Designing an antibody Fv against a PPOX class F420-dependent enzyme

We start with an antibody Fv whose heavy and light chains close around a surface loop of the target, a PPOX class F420-dependent enzyme from Dactylosporangium.

Here is the starting design: VH: QVQLQQPGSELVRPGASVKLSCKASGYTSTSYWTHWVKQRPGQGLEWIGNIRLDTGAKNYNEKFKRKATLTVDTSSNTAYMELSSLTSEDSAVYFCTVQSYQYWGQGTSVTVSS VL: DVVMTQTPLSLPVSLGDQASISCRSSQSVQLFEGINFLHWYLQKPGQSPKLLIYKASDRESGVPDRFSGSGSGTDFTLKISRVEAEDLGVYFCSQSNFKSSTFGGGTKLEIK

And here is the target: MSTLPPDLRTLIESGPLVHLSTINPDGSPQVTVIWVGLDGDDLVSGHMSRYRKLRNIERDPRVALSFTAPRTPDVFLNHYAVLQAHATIEPSEAGAWDLLDRLTKVYMSPDAGFPAPKGPGYIVRYRIGRVTGVGPWTTPPA

Predicted complex (target, then binder):
């Protein structure tokens, strides 16, 4: 049974740019822009190197993800989602590249491909907890 | 192990067409792009275009849009490039390559000769 | 369009020399997450190009560590610390985007 609201799933599948917040060693936030896909109710992202955001997640798995829906003429304010999540890192022989190549077809165009040779990388998996923002996916504050 | 098989050479007449093949093996997915690259003797590499094996989606370098036609046969994991209206300018080695140029075929030498 | 410029066009060496090949792009090759989508190939006579270095500095499996790549953005260098006979041939850099690629004009590494 899916725990993601259907409208949120649809938004994620449309390829919004996602702002990922991770926690630096000194407790300050790091924000980066990523592509995400779905694996069941989990969000996933692919990475070809062990970037600082991945080292941050390994130390402290608490993350936040934020992304907006496209502007619709009949909607006064854009809808957006804010997700609190726990992230895990999965090293892969080719899975991260395969994910990036699939996501290239979503984020760029169906006739595009990821422009690097296939190689090892990392999949980051985001187990979603609280969902907030403005839209049909909002969860009331506790 | 990914391997790309191309015929070694083709001898063709001016004004004719030739259809070059690139058969992939050792690949478990059909969602990859096959790229075609031209190399004239003693010269650099020119990208001709690409085609996605599973969908037939394709992109062409504008220089080759009237010269080359890319097709696929997904059941045999084979990409094709047809070169039309051949002239001496088309005499070259033609490579196929996949996985963002990680694996290359051995090339087909096309000679256009009267 | 991205233009890739390689220098030198010909690089005569003695075996055991250090060699250095430059590649410059007309635009940044960083398209995603700071990744430099710049790759290096060696083409030996009568053979197809072989991938040596990808993402500017990562060696392909089986490539000796005497090959190293460096640079970021628009300026890139391939270095060979001690040239061996098997290293002779033409070196190409390339920039790839999500749909197409452009190649440098090549650098011929040859014996003095």
């Amino acid at each position: 049974m899916s725990t993601l609201p259907p409208d949120l799933r649809t938004l994620i599948e449309s390829g919004p740019l996602v702002h990922l917040s991770t926690i630096n060693p000194d407790g300050s936030p790091q924000v980066t822009v990523i592509w995400v896909g779905l694996d069941g109710d989990d969000l996933v992202s692919g990475h070809m190197s062990r970037y600082r955001k991945l080292r941050n997640i390994e130390r402290d798995p608490r993350v936040a993800l934020s992304f907006t829906a496209p502007r619709t003429p009949d909607v006064f304010l854009n809808h957006y989602a804010v997700l609190q999540a726990h992230a895990t890192i999965e090293p892969s022989e080719a899975g991260a590249w395969d994910l990036l190549d699939r996501l290239t077809k979503v984020y760029m165009s169906p006739d595009a491909g990821f422009p690097a040779p296939k190689g090892p990388g990392y999949i980051v998996r985001y187990r979603i907890g609280r969902v907030t923002g403005v839209g049909p996916w909002t969860t009331p504050p506790a | 192990q990914v391997q790309l098989q191309q015929p070694g050479s083709e001898l063709v007449r001016p004004g004719a067409s030739v259809k070059l093949s690139c058969k992939a093996s050792g690949y478990t997915s059909t969602s990859y792009w096959t790229h075609w690259v031209k190399q004239r003797p003693g010269q650099g590499l020119e990208w001709i275009g690409n085609i996605r094996l599973d969908t037939g989606a394709k992109n062409y370098n504008e220089k080759f849009k009237r010269k080359a036609t890319l097709t696929v046969d997904t059941s045999s994991n084979t990409a094709y490039m047809e070169l039309s209206s051949l002239t001496s300018e088309d005499s070259a080695v033609y490579f196929c390559t996949v996985q963002s140029y990680q694996y290359w075929g051995q090339g087909t030498s096309v000679t256009v000769s009267s | 369009d991205v233009v890739m410029t390689q220098t030198p066009l010909s690089l005569p060496v003695s075996l055991g020399d250090q060699a250095s090949i430059s590649c410059r792009s007309s635009q940044s090759v960083q398209l995603f997450e700071g990744i430099n989508f710049l790759h290096w190939y060696l083409q030996k006579p009568g053979q197809s190009p072989k991938l040596l270095i990808y993402k500017a500095s990562d060696r392909e499996s089986g490539v000796p560590d005497r090959f190293s790549g460096s640079g970021s953005g628009t300026d890139f260098t391939l270095k060979i610390s001690r040239v061996e006979a098997e290293d002779l041939g033409v070196y190409f850099c390339s920039q790839s985007n999500f749909k197409s690629s452009t190649f440098g004009g090549g650098t011929k590494l040859e014996i003095k």

Numbering runs sequentially along each chain, and antibody residues are labelled heavy or light. The target loop runs from S109 to K118. Heavy W33, R52 and N59 and light K99 meet its first half, while heavy S100 and light F37, H39 and S96 gather around its second half. Light F98 lies against target W35, T104, M108 and P115, and off to one side light E33 pairs with target K53.

Nothing here is measured in a lab: the structures are predicted, and every effect is judged from the computed interface. We compare each mutant with the best so far, which we call the working design.

(1) We begin with heavy T30N + heavy S100A + light V29A, which is expected to leave affinity about the same. Heavy A100 still rests on target A116 and P117 but gives up serine's hydrogen bonds to the backbone of target F114 and A116, suggesting that those bonds are dispensable. The other two positions make no consistent contact before or after. We keep the starting design.

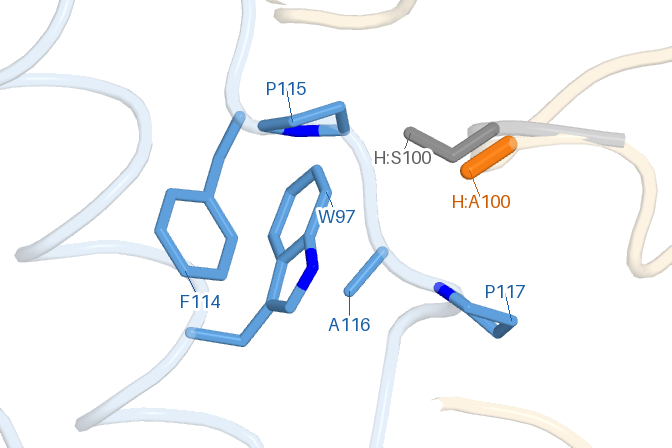
Heavy S100A beside target W97 and F114 to P117, with the old side chain gray, the new one orange and target residues blue. Only one of the repeated predictions is pictured each time, with dashes for its possible hydrogen bonds; only those that persist from model to model count as bonds in the text.

(2) With heavy S100T + light Y54E, predicted affinity is essentially unchanged. Threonine keeps the backbone bond to target A116, loses the one to F114 and adds packing against P115. Light E54 touches target P117 as the tyrosine does, while light K55 loses its bond to the backbone of target M48. Neither substitution is kept.

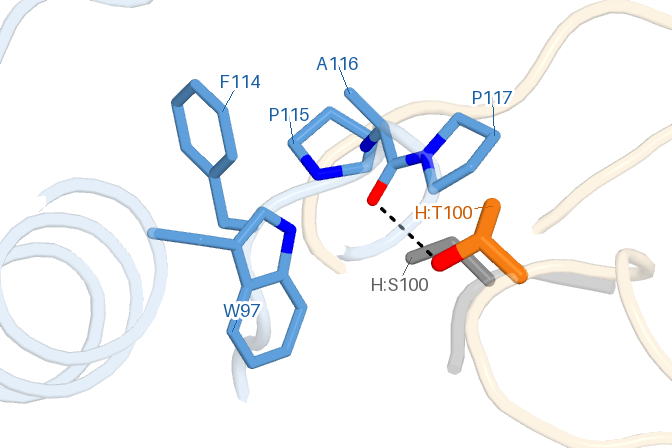
Heavy S100T with target W97 and F114 to P117.

(3) Light I35L + light S96R + light F98G is expected to reduce affinity sharply. The mutant cannot be placed reliably on the target, so we reason from the old contacts. Light I35 only grazes the target, but glycine removes a well-packed ring, and arginine may crowd target P115. We cannot separate their effects.

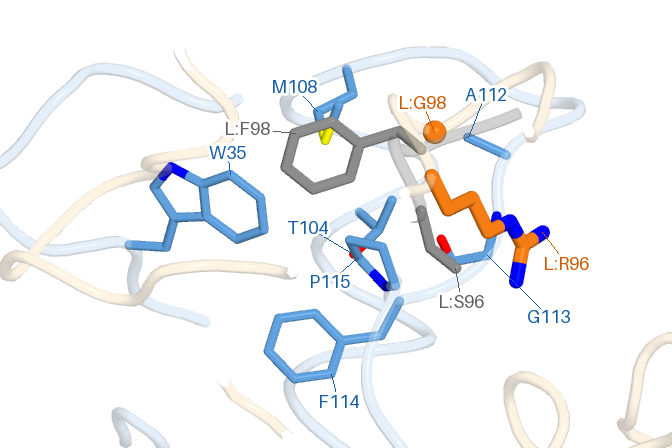
Light F98G and S96R with target W35, T104, M108 and P115.

(4) Next comes light K55D + light F98M, expected to reduce affinity greatly. No dependable complex emerges. Aspartate cannot donate lysine's hydrogen bond to the backbone of target M48, and methionine, though hydrophobic, lacks the flat ring that meets target W35 and P115. Either loss could matter.

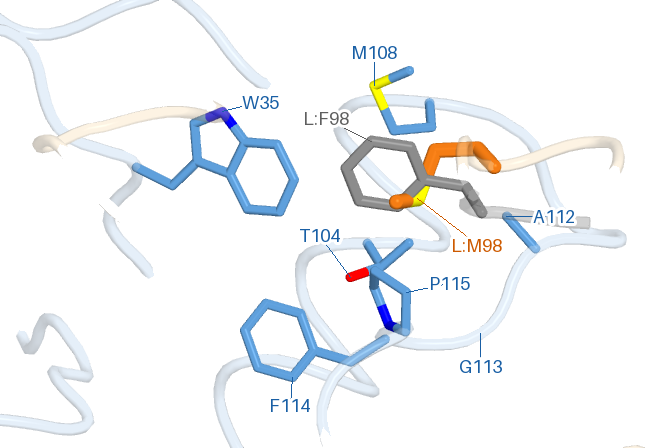
Light F98M among target W35, T104, M108 and P115.

(5) For light N97F + light F98L, we expect a large reduction in affinity. The binding geometry becomes uncertain. Light N97 only brushes target G113 and P115, and a ring there may not fit, while leucine next door may underfill the space that light F98 occupies.

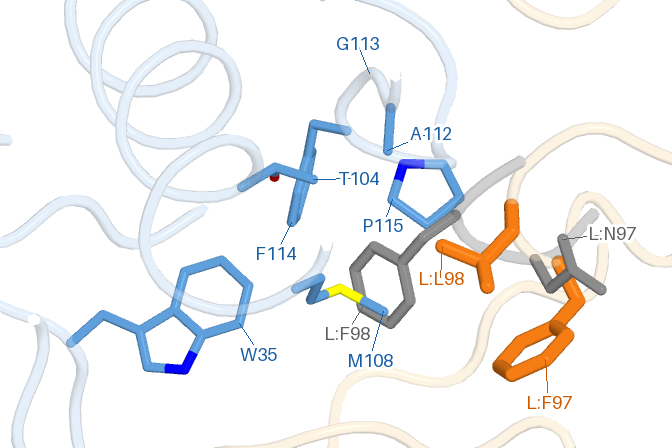
Light F98L and N97F near target W35, M108, G113 and P115.

(6) Heavy S100M + light E33N is expected to reduce affinity severely. There is no trustworthy structure to inspect. Methionine may be too long for serine's place against the target loop, and asparagine removes the charge from light E33, which otherwise forms a salt bridge with target K53 and a hydrogen bond with H47.

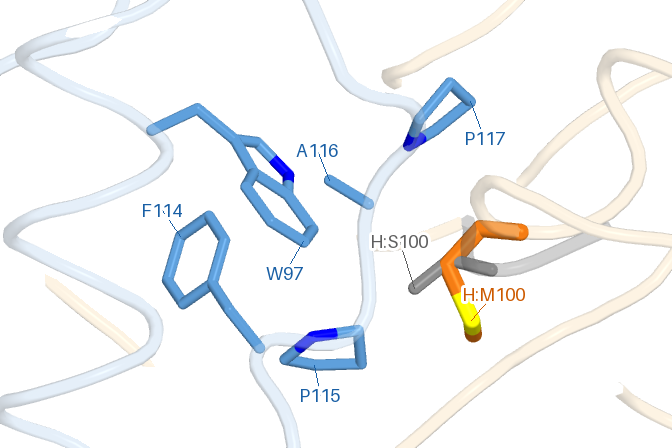
Heavy S100M alongside target W97 and F114 to P117.

(7) Now take light E33S + light F37W + light Y54V: expected affinity drops steeply. The prediction settles on no clear arrangement. Serine cannot form the salt bridge to target K53, tryptophan may overfill the space against target F114, P115 and A116, and valine offers target P117 less surface.

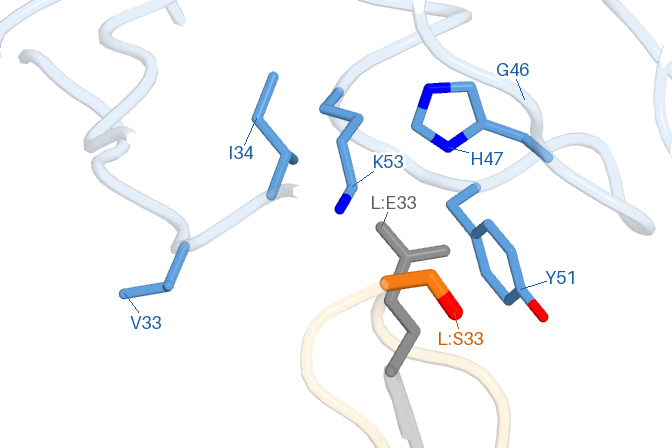
Light E33S facing target H47, Y51 and K53.

(8) Combining heavy S100N + light F37L + light S96E is expected to reduce affinity by a wide margin. All three original residues touch the target between F114 and P117, and their replacements cannot be positioned with confidence. One plausible cost is burying glutamate's charge against target P115; another is losing the ring of light F37.

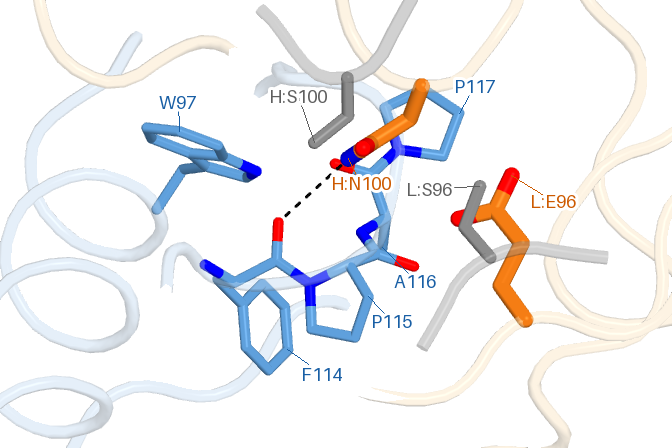
Heavy S100N and light S96E around target F114 to P117.

(9) Light F98V, on its own, is expected to reduce affinity drastically. The complex is again unreliable, but this time we can assign the effect to one position. A short, branched valine probably cannot span target W35, T104, M108 and P115, so being hydrophobic appears insufficient. Our working design is still the starting one.

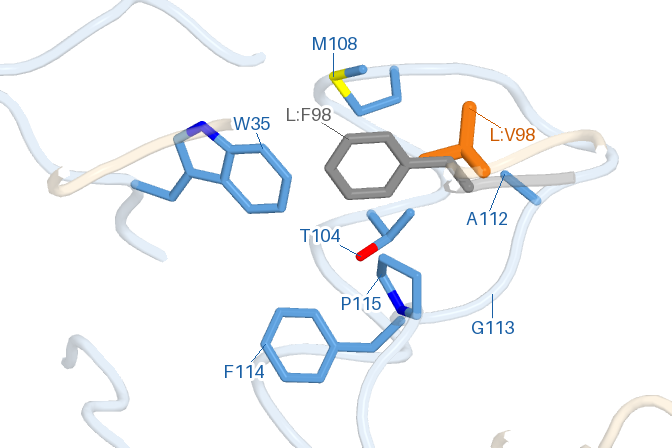
Light F98V with target W35, T104, M108 and P115.

(10) Heavy W33L + heavy R52E + light S96T is expected to enhance affinity. Heavy R52 holds a positive charge close to target K105, and glutamate turns that into a salt bridge, giving up a backbone bond to target P110. Light T96 adds a hydrogen bond to the backbone of target P115, whereas heavy L33 only skims target D111 and A112, where tryptophan packs. Elsewhere, light K99 gains a bond to target S109 and light K55 loses its bond to target M48. We cannot credit any one substitution, and all three enter the working design.

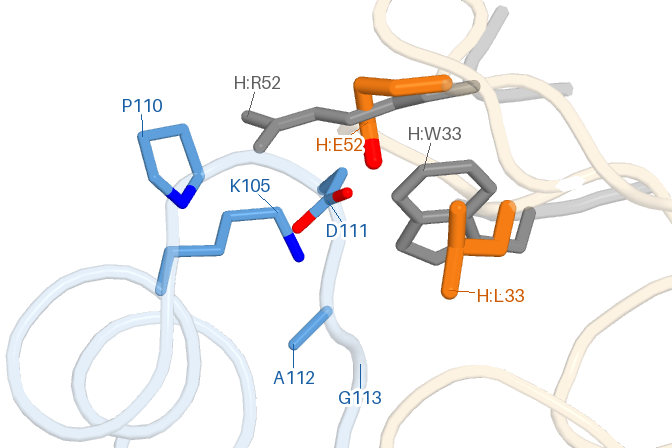
Heavy W33L and R52E beside target K105 and P110 to G113.

(11) The single substitution light F98Y is expected to enhance affinity, and we carry it forward. Tyrosine keeps the packing against target W35, T104, M108 and P115 and the main-chain hydrogen bond with G113. Retaining the ring plausibly preserves the fit, but these unchanged contacts do not explain the gain.

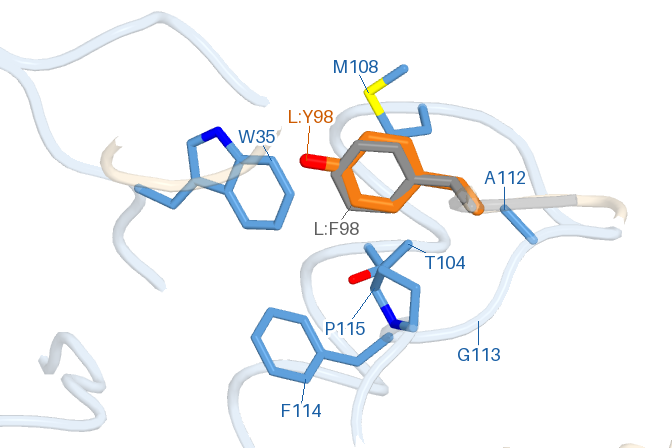
Light F98Y among target W35, T104, M108, G113 and P115.

(12) With heavy S100R + light N97R, expected affinity is greatly reduced. No credible placement is found. Two long, charged side chains replace small ones beside the target loop, so crowding is a reasonable guess, perhaps along with repulsion from target K118.

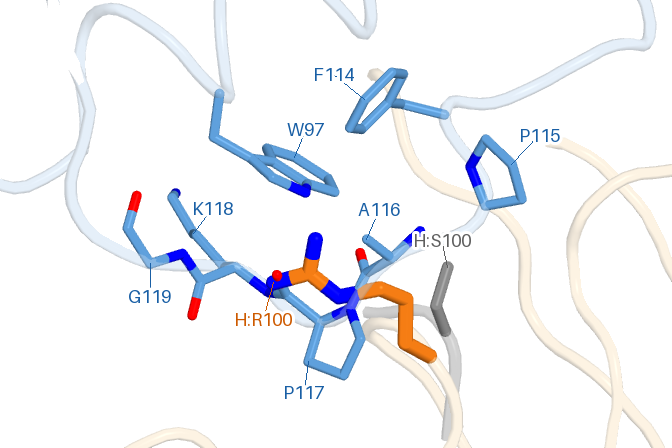
Heavy S100R, laid onto the working design's pose, near target W97 and F114 to G119.

(13) Heavy E52W + heavy Q99L + light N97V is expected to reduce affinity strongly. Heavy E52 rests against target K105, whereas tryptophan contacts target D111 to G113. Heavy L99 adds packing on target W97, and light V97 makes no lasting contact. Meanwhile, heavy N59 and light H39 lose their bonds to the target backbone, and light Y98 leaves target W35. The new contacts seem to come at the expense of established ones.

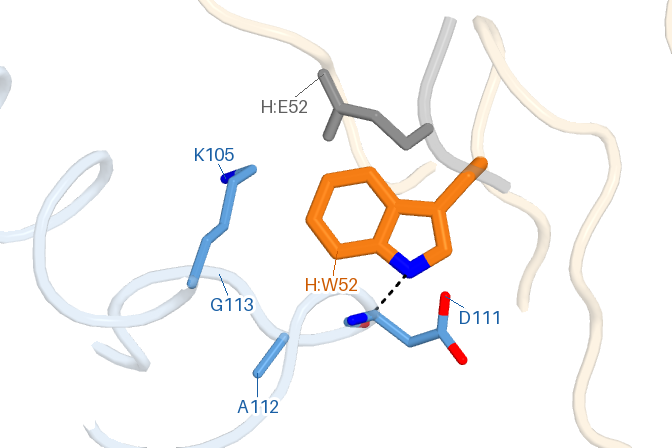
Heavy E52W with target K105, D111, A112 and G113.

(14) For light I35Y + light T96I, the expectation is reduced affinity. Tyrosine turns a glancing contact into hydrogen bonds with target M48, S49 and Y51, and heavy S31 and Y32 gain contacts too. Isoleucine, however, lacks the hydroxyl that bonds to the backbone of target P115. That loss or its extra bulk may outweigh the gains, though the contacts do not settle it.

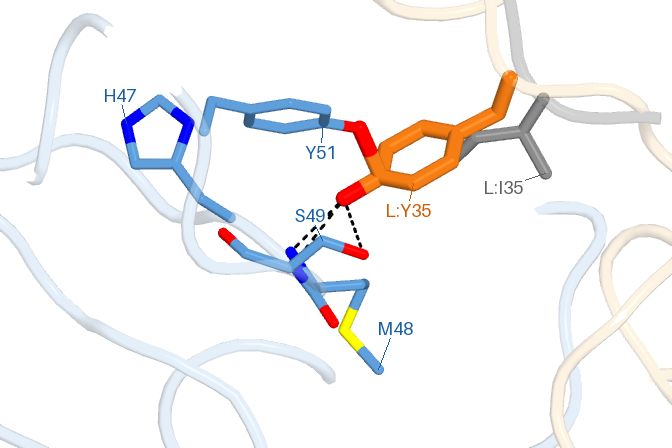
Light I35Y beside target H47, M48, S49 and Y51.

(15) Heavy L33I + light F32T is expected to reduce affinity markedly, and the mutant's position on the target is unresolved. Heavy L33 makes little contact to begin with, whereas light F32 lies against target W35, L100 and F114. A small polar residue probably serves that hydrophobic patch poorly, although it is not tested alone.

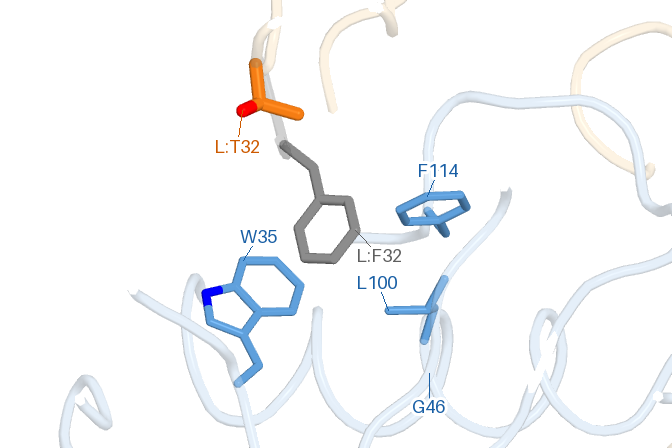
Light F32T, overlaid on the working design's pose, with target W35, L100 and F114.

(16) Turning to heavy Q99P + heavy S100L + light Y98E, we expect a steep reduction in affinity. Proline trades target K118 for W97, and leucine loses the backbone bonds to target F114 and A116. Glutamate keeps the main-chain bond to target G113 but no longer packs against W35, T104 or P115, consistent with that site preferring a ring. The working design remains mutant 11.

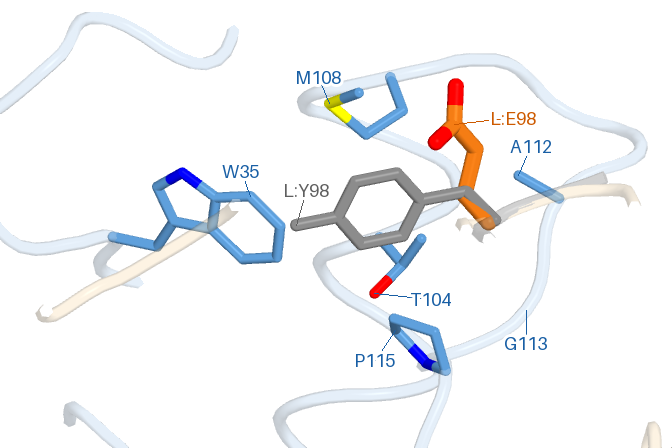
Light Y98E among target W35, T104, M108, G113 and P115.

(17) Heavy E52R + heavy S100G is expected to enhance affinity, and both substitutions are kept. The restored arginine regains its bond to the backbone of target P110. Glycine sheds serine's hydrogen bonds, but the backbones of heavy Q99 and S31 now bond to target K118 and K105, respectively, and heavy L33 meets target A112. Light T96 loses its bond to target P115. Glycine may let the heavy chain settle closer, though its contribution is not isolated.

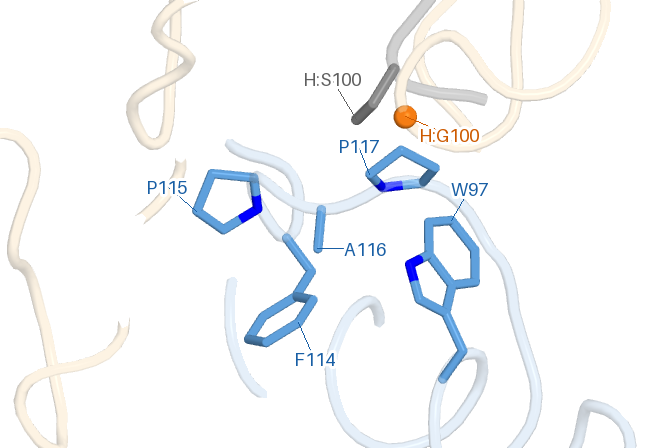
Heavy S100G beside target W97 and F114 to P117.

Mutant 17 is our best design overall. It differs from the start by heavy W33L + heavy S100G + light S96T + light F98Y, which together are expected to enhance affinity greatly, and its interface is predicted with confidence.

Here is its sequence: VH: QVQLQQPGSELVRPGASVKLSCKASGYTSTSYLTHWVKQRPGQGLEWIGNIRLDTGAKNYNEKFKRKATLTVDTSSNTAYMELSSLTSEDSAVYFCTVQGYQYWGQGTSVTVSS VL: DVVMTQTPLSLPVSLGDQASISCRSSQSVQLFEGINFLHWYLQKPGQSPKLLIYKASDRESGVPDRFSGSGSGTDFTLKISRVEAEDLGVYFCSQTNYKSSTFGGGTKLEIK

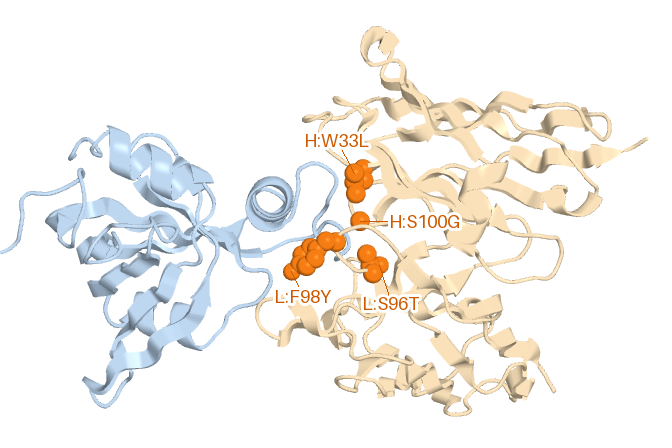
The whole final complex, with the target pale blue, the antibody pale orange and side chains that differ from the start as orange spheres.

So what does this target want? Most clearly, the predictions favor an aromatic ring at light 98, against target W35, T104, M108 and P115, with tyrosine ahead of phenylalanine and valine far behind. On the weaker evidence of combined substitutions, they favor keeping the rings of light F32 and F37 on the neighboring hydrophobic surface, and the negative charge of light E33 opposite target K53. The best design also retains hydrogen bonds from light H39 and heavy N59 to the target loop's backbone, and a salt bridge from light K99 to target D111.

Close against that loop, the predictions favor small residues: glycine at heavy 100, with serine, alanine and threonine tolerated, and threonine or serine at light 96. Arginine and glutamate at heavy 52 each appear in an improved mutant, so neither charge is established as preferable. What the predictions advise against is stripping the light chain's central aromatic rings, putting bulky or charged side chains at heavy 100 or light 96 and 97, and adding new contacts that disturb the existing hold on the loop.